# Mutating a minibinder against a Rhodobacterales monooxygenase

The starting design is a 93-residue helical minibinder set against a helix and nearby strand of its target, an antibiotic biosynthesis monooxygenase from Rhodobacterales. All structures and binding outcomes here are computed, not measured.

Target sequence: MQLLIQNTTNDPEAWKNVFETDREAQAAAGLSLLQMWHAEGDPNAIWLLFEVSDRDRAQAWVDSPQSALHATRAGIIDSAVHFLQIA

Starting design: SNIQKLRRIAMVLYVIAREQGDKEKMKRLEEIFRPMLPSAKQLRGIKLEDVLEIADEEEAEELRKIYERVRSGELDLEELIREVKEEMEKAAQ

The two are predicted to dock like this:
Amino acid sequence: MQLLIQNTTNDPEAWKNVFETDREAQAAAGLSLLQMWHAEGDPNAIWLLFEVSDRDRAQAWVDSPQSALHATRAGIIDSAVHFLQIA
Amino acid sequence: SNIQKLRRIAMVLYVIAREQGDKEKMKRLEEIFRPMLPSAKQLRGIKLEDVLEIADEEEAEELRKIYERVRSGELDLEELIREVKEEMEKAAQ
Repeated sequence: MQLLIQNTTNDPEAWKNVFETDREAQAAAGLSLLQMWHAEGDPNAIWLLFEVSDRDRAQAWVDSPQSALHATRAGIIDSAVHFLQIA
Repeated sequence: SNIQKLRRIAMVLYVIAREQGDKEKMKRLEEIFRPMLPSAKQLRGIKLEDVLEIADEEEAEELRKIYERVRSGELDLEELIREVKEEMEKAAQ
């Protein structure tokens, strides 16, 4: 199972710093980063793909107040999440 | 940035609305966060202390004053929600 996240930030440097501070929490939630991109020509539009080893812990991470606080620090103005499985 | 500051203010207003058990105001605040937060559940566990910790000292003092003045009735929660919603909509354009 995988988790695809799209974040749009108005401060990509802050986003990077916050993302690095969150790496332990991601691992504790059973999330392993597979790929990070930004949209072609747009460093503000970031895409993340995670492998999900624990569906319930991943949902708890998505729903956590810590994720909202991190999003605020990271300058996120839009965010979308998608849990994915093989079709 | 201005949207980050507005977001922190809105979180303080959410804490107050939740303390008052005001589900209508909680829903309105959740809606203005919707494009920025993928899950409204993220707001339910936020504490005042958490919001203050992500702000610098000057902003944290301002946020503390907003919290106290709204709880005392000196500032009107309804009017502040409207003002924050309006300013966040401008910042999103």

Binder Met11, Leu37, Ile46, Asp50 and Ile54 cover the target helix from Pro65 to Arg73. Binder Pro35, Met36 and Pro38 follow the strand, while binder Ser39, Lys41 and Gln42 surround target Asp63.

Each round mutates the template, the best binder so far, and only improvements carry forward.

## Round 1: Gln42 to Ala

Q: What is the net effect on binding of Gln42 to Ala?

A: A large predicted gain. In helix 3, alanine gives up glutamine's contacts with target Val62, Ser64, Ser67 and Ala68 but keeps the backbone hydrogen bond to Asp63. Binder Ile46 now reaches target Leu69, suggesting that less bulk lets the surfaces settle together. Ala42 joins the template.

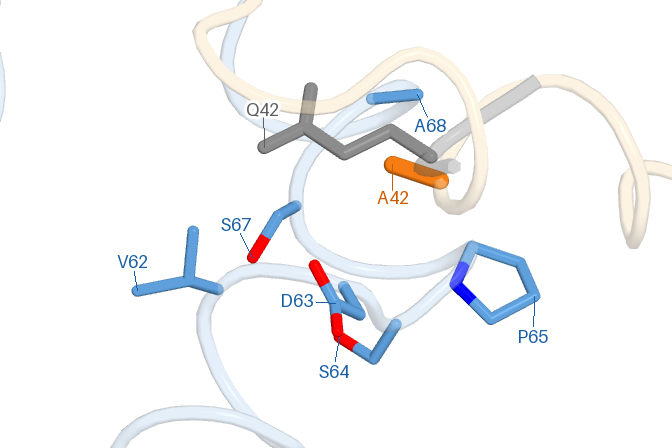
Gln42 (gray) to Ala (orange), with target Val62 to Pro65, Ser67 and Ala68 in blue. These views use one predicted model apiece and draw its polar contacts as dashes; the discussion ignores those that don't recur across predictions.

## Round 2: Lys41 to Arg

Q: Can I order Lys41 to Arg without worrying about losing binding?

A: Yes, predicted binding holds steady. Both side chains lie against target Asp63. Arginine adds a salt bridge without evident benefit, so the template keeps lysine.

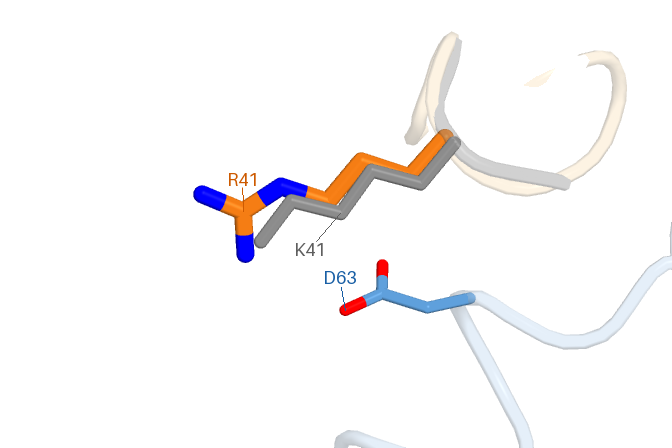
Lys41 to Arg beside target Asp63.

## Round 3: Arg7 to Met

Q: Does the Arg7 to Met variant outperform the template at binding?

A: Yes, it is predicted to. This helix 1 position trades a hydrogen bond to target Ile76's backbone for packing against Thr72. An uncharged side chain may be easier to bury here. Met7 is kept.

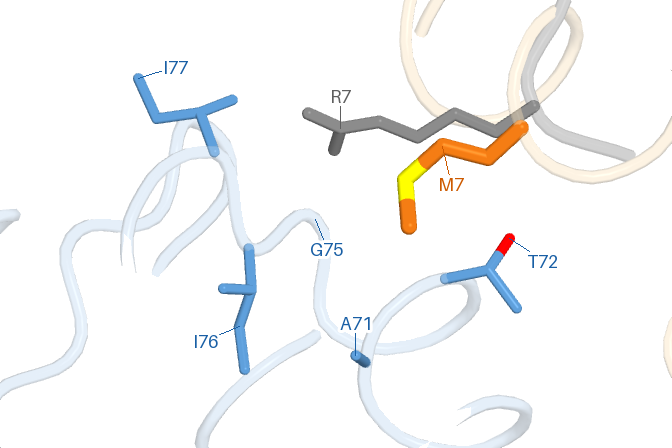
Arg7 to Met near target Thr72, Ile76 and Ile77.

## Round 4: Pro35 to Ser and Ala42 to Arg

Q: How is binding expected to change with Pro35 to Ser plus Ala42 to Arg?

A: It is expected to be greatly impaired. Serine preserves the backbone bond to target Ser79. Arginine touches more of the target but loses the backbone bond to Asp63, and binder Ser39 loses packing nearby. Crowding is plausible, though neither mutation is tested alone.

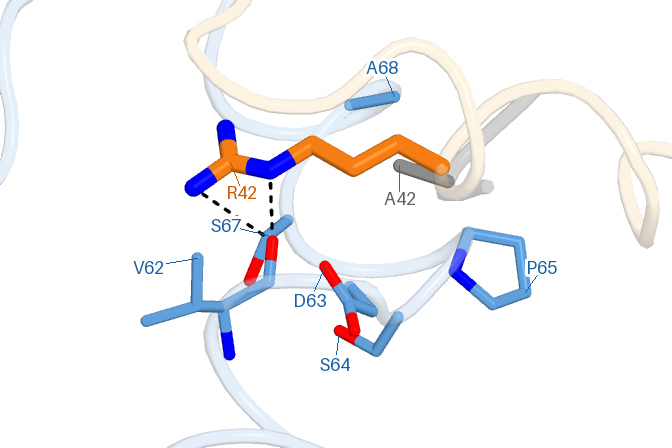
Ala42 to Arg among target Val62, Asp63, Ser64 and Ala68.

## Round 5: Ala42 to Gln

Q: What is the net effect of changing Ala42 to Gln?

A: A loss in predicted binding. Glutamine recovers its original contacts, including the hydrogen bond to target Val62, while binder Ser39 loses touch with that residue. The extra contacts apparently do not repay the room they take.

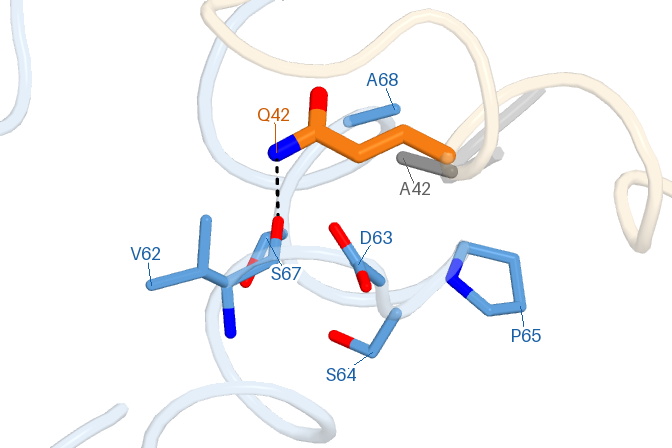
Ala42 to Gln beside target Val62, Asp63, Ser67 and Ala68.

## Round 6: Gln4 to Trp

Q: Can I order Gln4 to Trp and expect to keep binding?

A: No, modelled binding drops. In the template, this helix 1 glutamine hydrogen-bonds to the backbone of target Thr72 and Arg73. Tryptophan instead bonds to target Asn10 and rests against Ile77, perhaps a poor exchange for securing the end of the target helix.

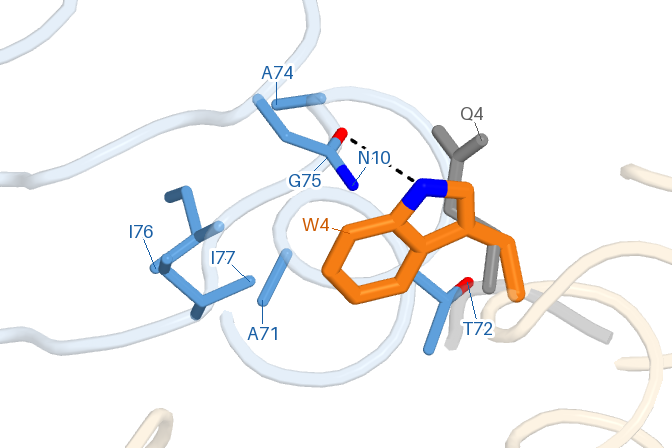
Gln4 to Trp near target Asn10, Thr72, Gly75 and Ile77.

## Round 7: Met36 to Arg

Q: Does Met36 to Arg outperform the template?

A: No, it is predicted to underperform. From helix 2, arginine still touches target Ile77, adding a hydrogen bond to its backbone and a salt bridge to Asp78. However, binder Pro38 leaves target Val81, and binder Ala42 loses its backbone bond to target Asp63, which may outweigh those gains.

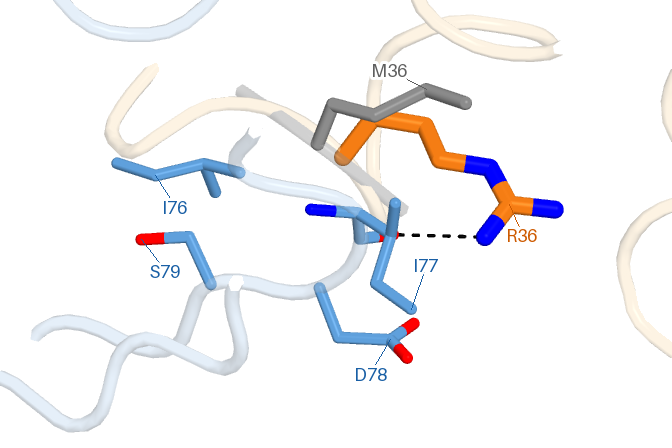
Met36 to Arg along target Ile76 to Ser79.

## Round 8: Arg8 to Lys and Ile66 to Met

Q: What binding outcome is expected from Arg8 to Lys with Ile66 to Met?

A: A predicted improvement. Lysine in helix 1 stays against target Thr72 without arginine's hydrogen bond, and binder Ile3 and Gln4 gain contacts with target Asn10 and Asp11, respectively. Binder position 66, in helix 5, makes no lasting target contact either way. The credit cannot be divided, and both mutations enter the template.

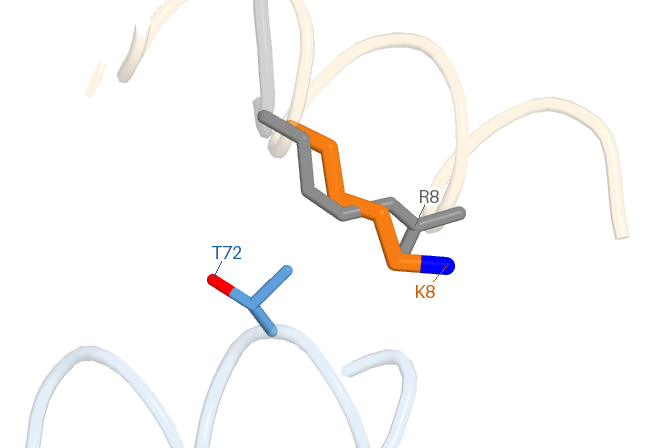
Arg8 to Lys beside target Thr72.

## Round 9: Ala42 to Gln

Q: What is the net effect of Ala42 to Gln on this updated template?

A: A net loss in computed binding. Glutamine again bonds to target Val62 as binder Ser39 loses contact there, and binder Ile46 parts from target Ala68. The longer side chain seems to unsettle its neighbours.

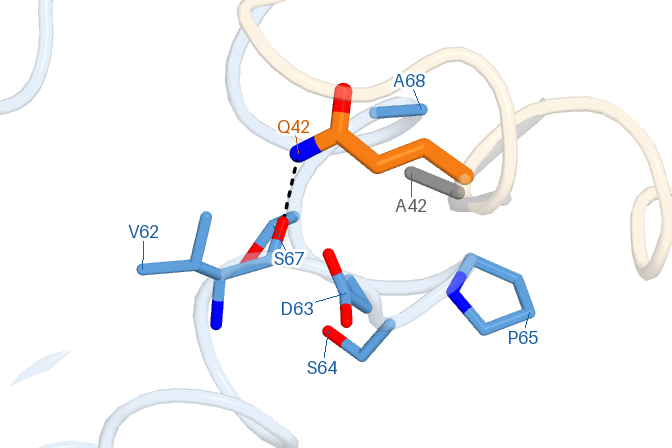
Ala42 to Gln facing target Val62, Asp63, Ser64 and Ala68.

## Round 10: Ala42 to His and Gly45 to Ile

Q: Can I order Ala42 to His with Gly45 to Ile without risking binding?

A: No, predicted binding falls sharply. Two small helix 3 residues, near target Asp63 and Pro65, become bulky together. Crowding is possible, but the binder cannot be placed reliably, so no new contacts can explain the result.

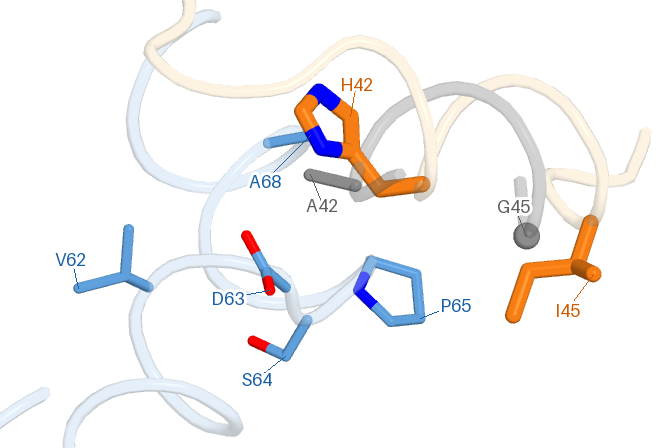
Ala42 to His and Gly45 to Ile, with target Asp63 and Pro65.

## Round 11: Ala42 to Leu

Q: Does Ala42 to Leu outperform the template?

A: No, its predicted binding is far weaker. Leucine reaches target Ser64 and Ala68 but loses the backbone bond to Asp63. Since nonpolar leucine and polar glutamine both trail alanine, size is the likelier problem.

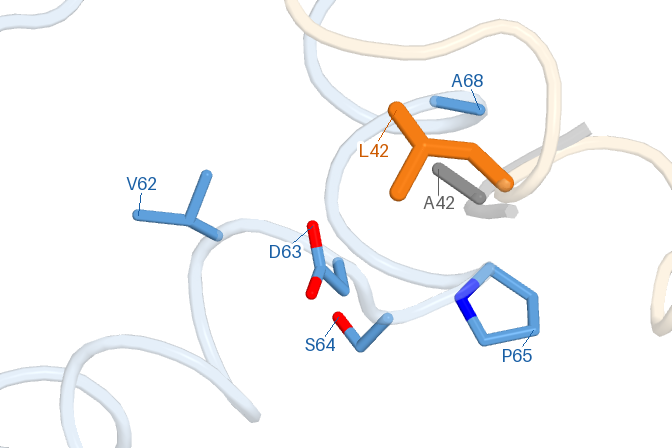
Ala42 to Leu beside target Asp63, Ser64 and Ala68.

## Round 12: Ile54 to Phe

Q: How should Ile54 to Phe compare with the template?

A: Binding is expected to be much weaker. Isoleucine in helix 4 fits against target Leu69, Thr72 and Arg73. Phenylalanine swaps Thr72 for target His70, and helix 1 of the binder loses contacts too. The broad ring probably fits less well than a branched chain.

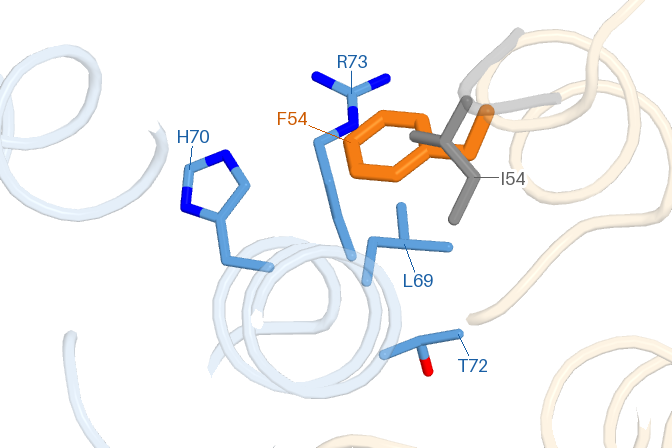
Ile54 to Phe among target Leu69, His70, Thr72 and Arg73.

## Round 13: Lys41 to Tyr

Q: What is the net effect of Lys41 to Tyr?

A: Essentially none is predicted. Tyrosine leans on target Asp63 as lysine does, suggesting that positive charge is dispensable here. The template keeps lysine.

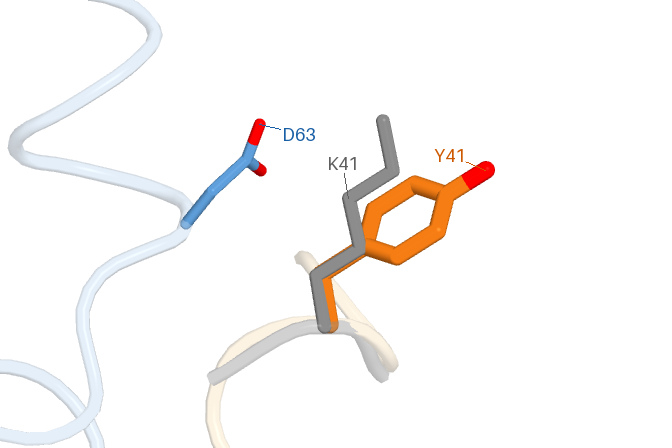
Lys41 to Tyr beside target Asp63.

## Round 14: Ala42 to Ser and Ile46 to Trp

Q: Can I order Ala42 to Ser with Ile46 to Trp without losing binding?

A: No, a steep drop is expected. The binder shifts, and serine hydrogen-bonds to target Asp63 without the former backbone pairing. Tryptophan, in a binder loop, gains target Asp63 and Ser64 but loses Leu69. Its bulk may drive the shift, though serine could contribute.

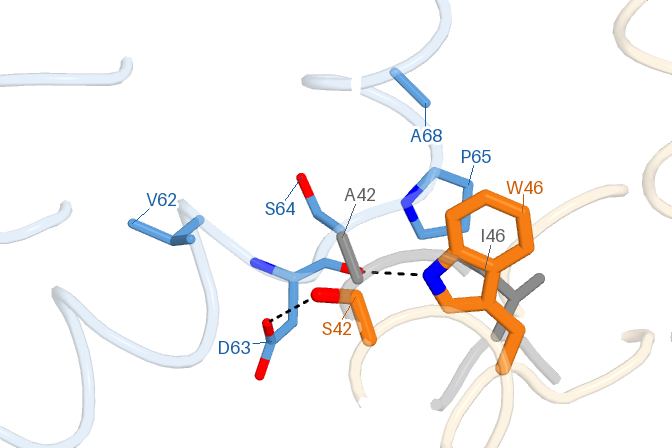
Ile46 to Trp and Ala42 to Ser near target Asp63, Pro65 and Ala68, with the old binder laid onto the new pose.

## Round 15: Gly45 to Met

Q: Does Gly45 to Met outperform the template?

A: No, it underperforms in the prediction. Glycine only grazes target Pro65, whereas methionine lies against it, and binder Ile46 loses target Ala68. Filling this space may disturb the adjacent packing.

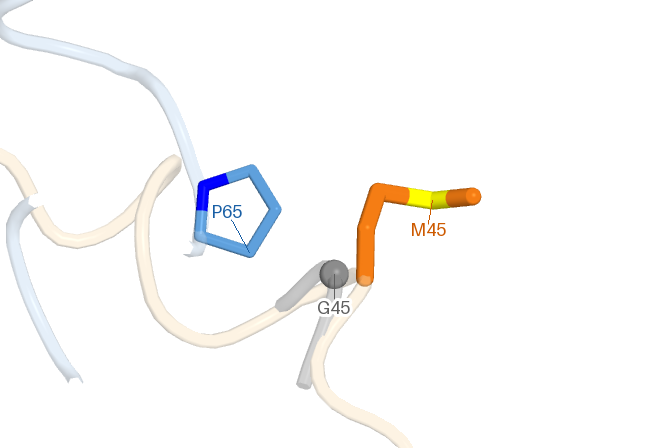
Gly45 to Met beside target Pro65.

## Round 16: Ile3 to Leu and Ile46 to Val

Q: What outcome is expected from Ile3 to Leu with Ile46 to Val?

A: Predicted binding is comparable to the template's. Leucine preserves contact with target Asn10 and Ile77. Valine keeps only target Pro65, but binder Met11 picks up target Leu69, possibly compensating. Neither mutation is kept.

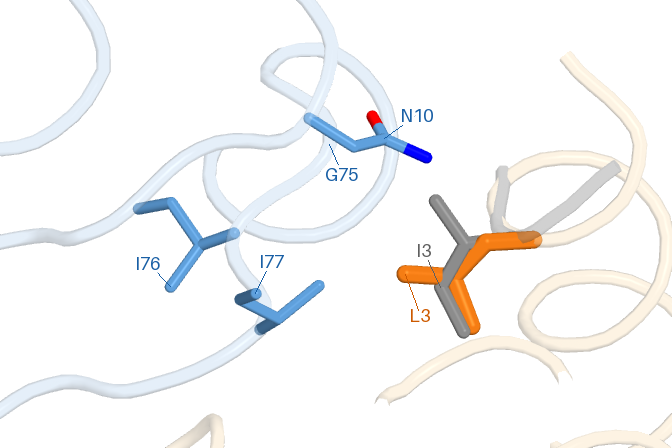
Ile3 to Leu near target Asn10 and Ile77.

## Round 17: Ala42 to Gln and Asp50 to His

Q: What is the net effect of Ala42 to Gln with Asp50 to His?

A: A predicted loss in binding. Histidine in helix 4 touches target Leu69 as aspartate does. Glutamine again reaches target Val62 while binder Ser39 loses it. This resembles glutamine alone, leaving histidine's effect uncertain.

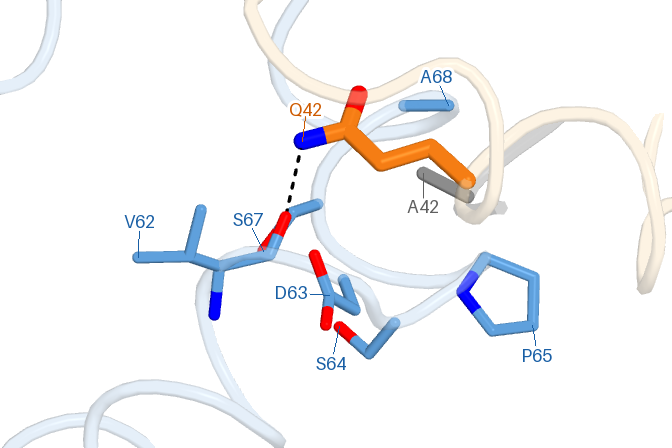
Ala42 to Gln among target Val62, Asp63, Ser67 and Ala68.

## The final design and what the target wants

The best design, from round 8, carries Gln42 to Ala, Arg7 to Met, Arg8 to Lys and Ile66 to Met. Its predicted binding is far better than the starting design's.

Final sequence: SNIQKLMKIAMVLYVIAREQGDKEKMKRLEEIFRPMLPSAKALRGIKLEDVLEIADEEEAEELRKMYERVRSGELDLEELIREVKEEMEKAAQ

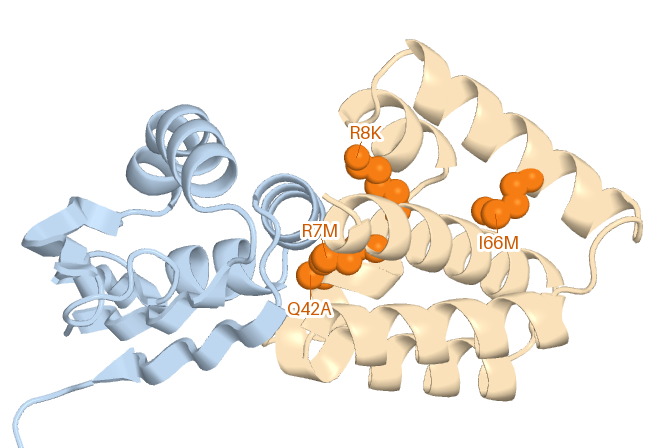
The final complex, with the target pale blue, the binder pale orange and the mutated side chains as orange spheres.

The predictions favor alanine at binder position 42, with its backbone bonded to target Asp63, and glycine at 45. Along target Pro65 to Arg73, they favor flexible or branched nonpolar side chains: binder Met7, Ile46 and Ile54, alongside the unvaried Met11. Binder Gln4 supplies a hydrogen bond, while binder Pro35 and Met36 hold the target strand through backbone pairing and nonpolar contact. Binder Lys8 and Met66 are supported only as a pair.

Binder position 41 accepts arginine or tyrosine, and positions 3 and 46 tolerate conservative mutations made together. The predictions argue against bulk at 42 or 45, large rings at 4, 54 and possibly 46, and arginine at 36. An added contact seems worth little here when it disturbs the surrounding fit.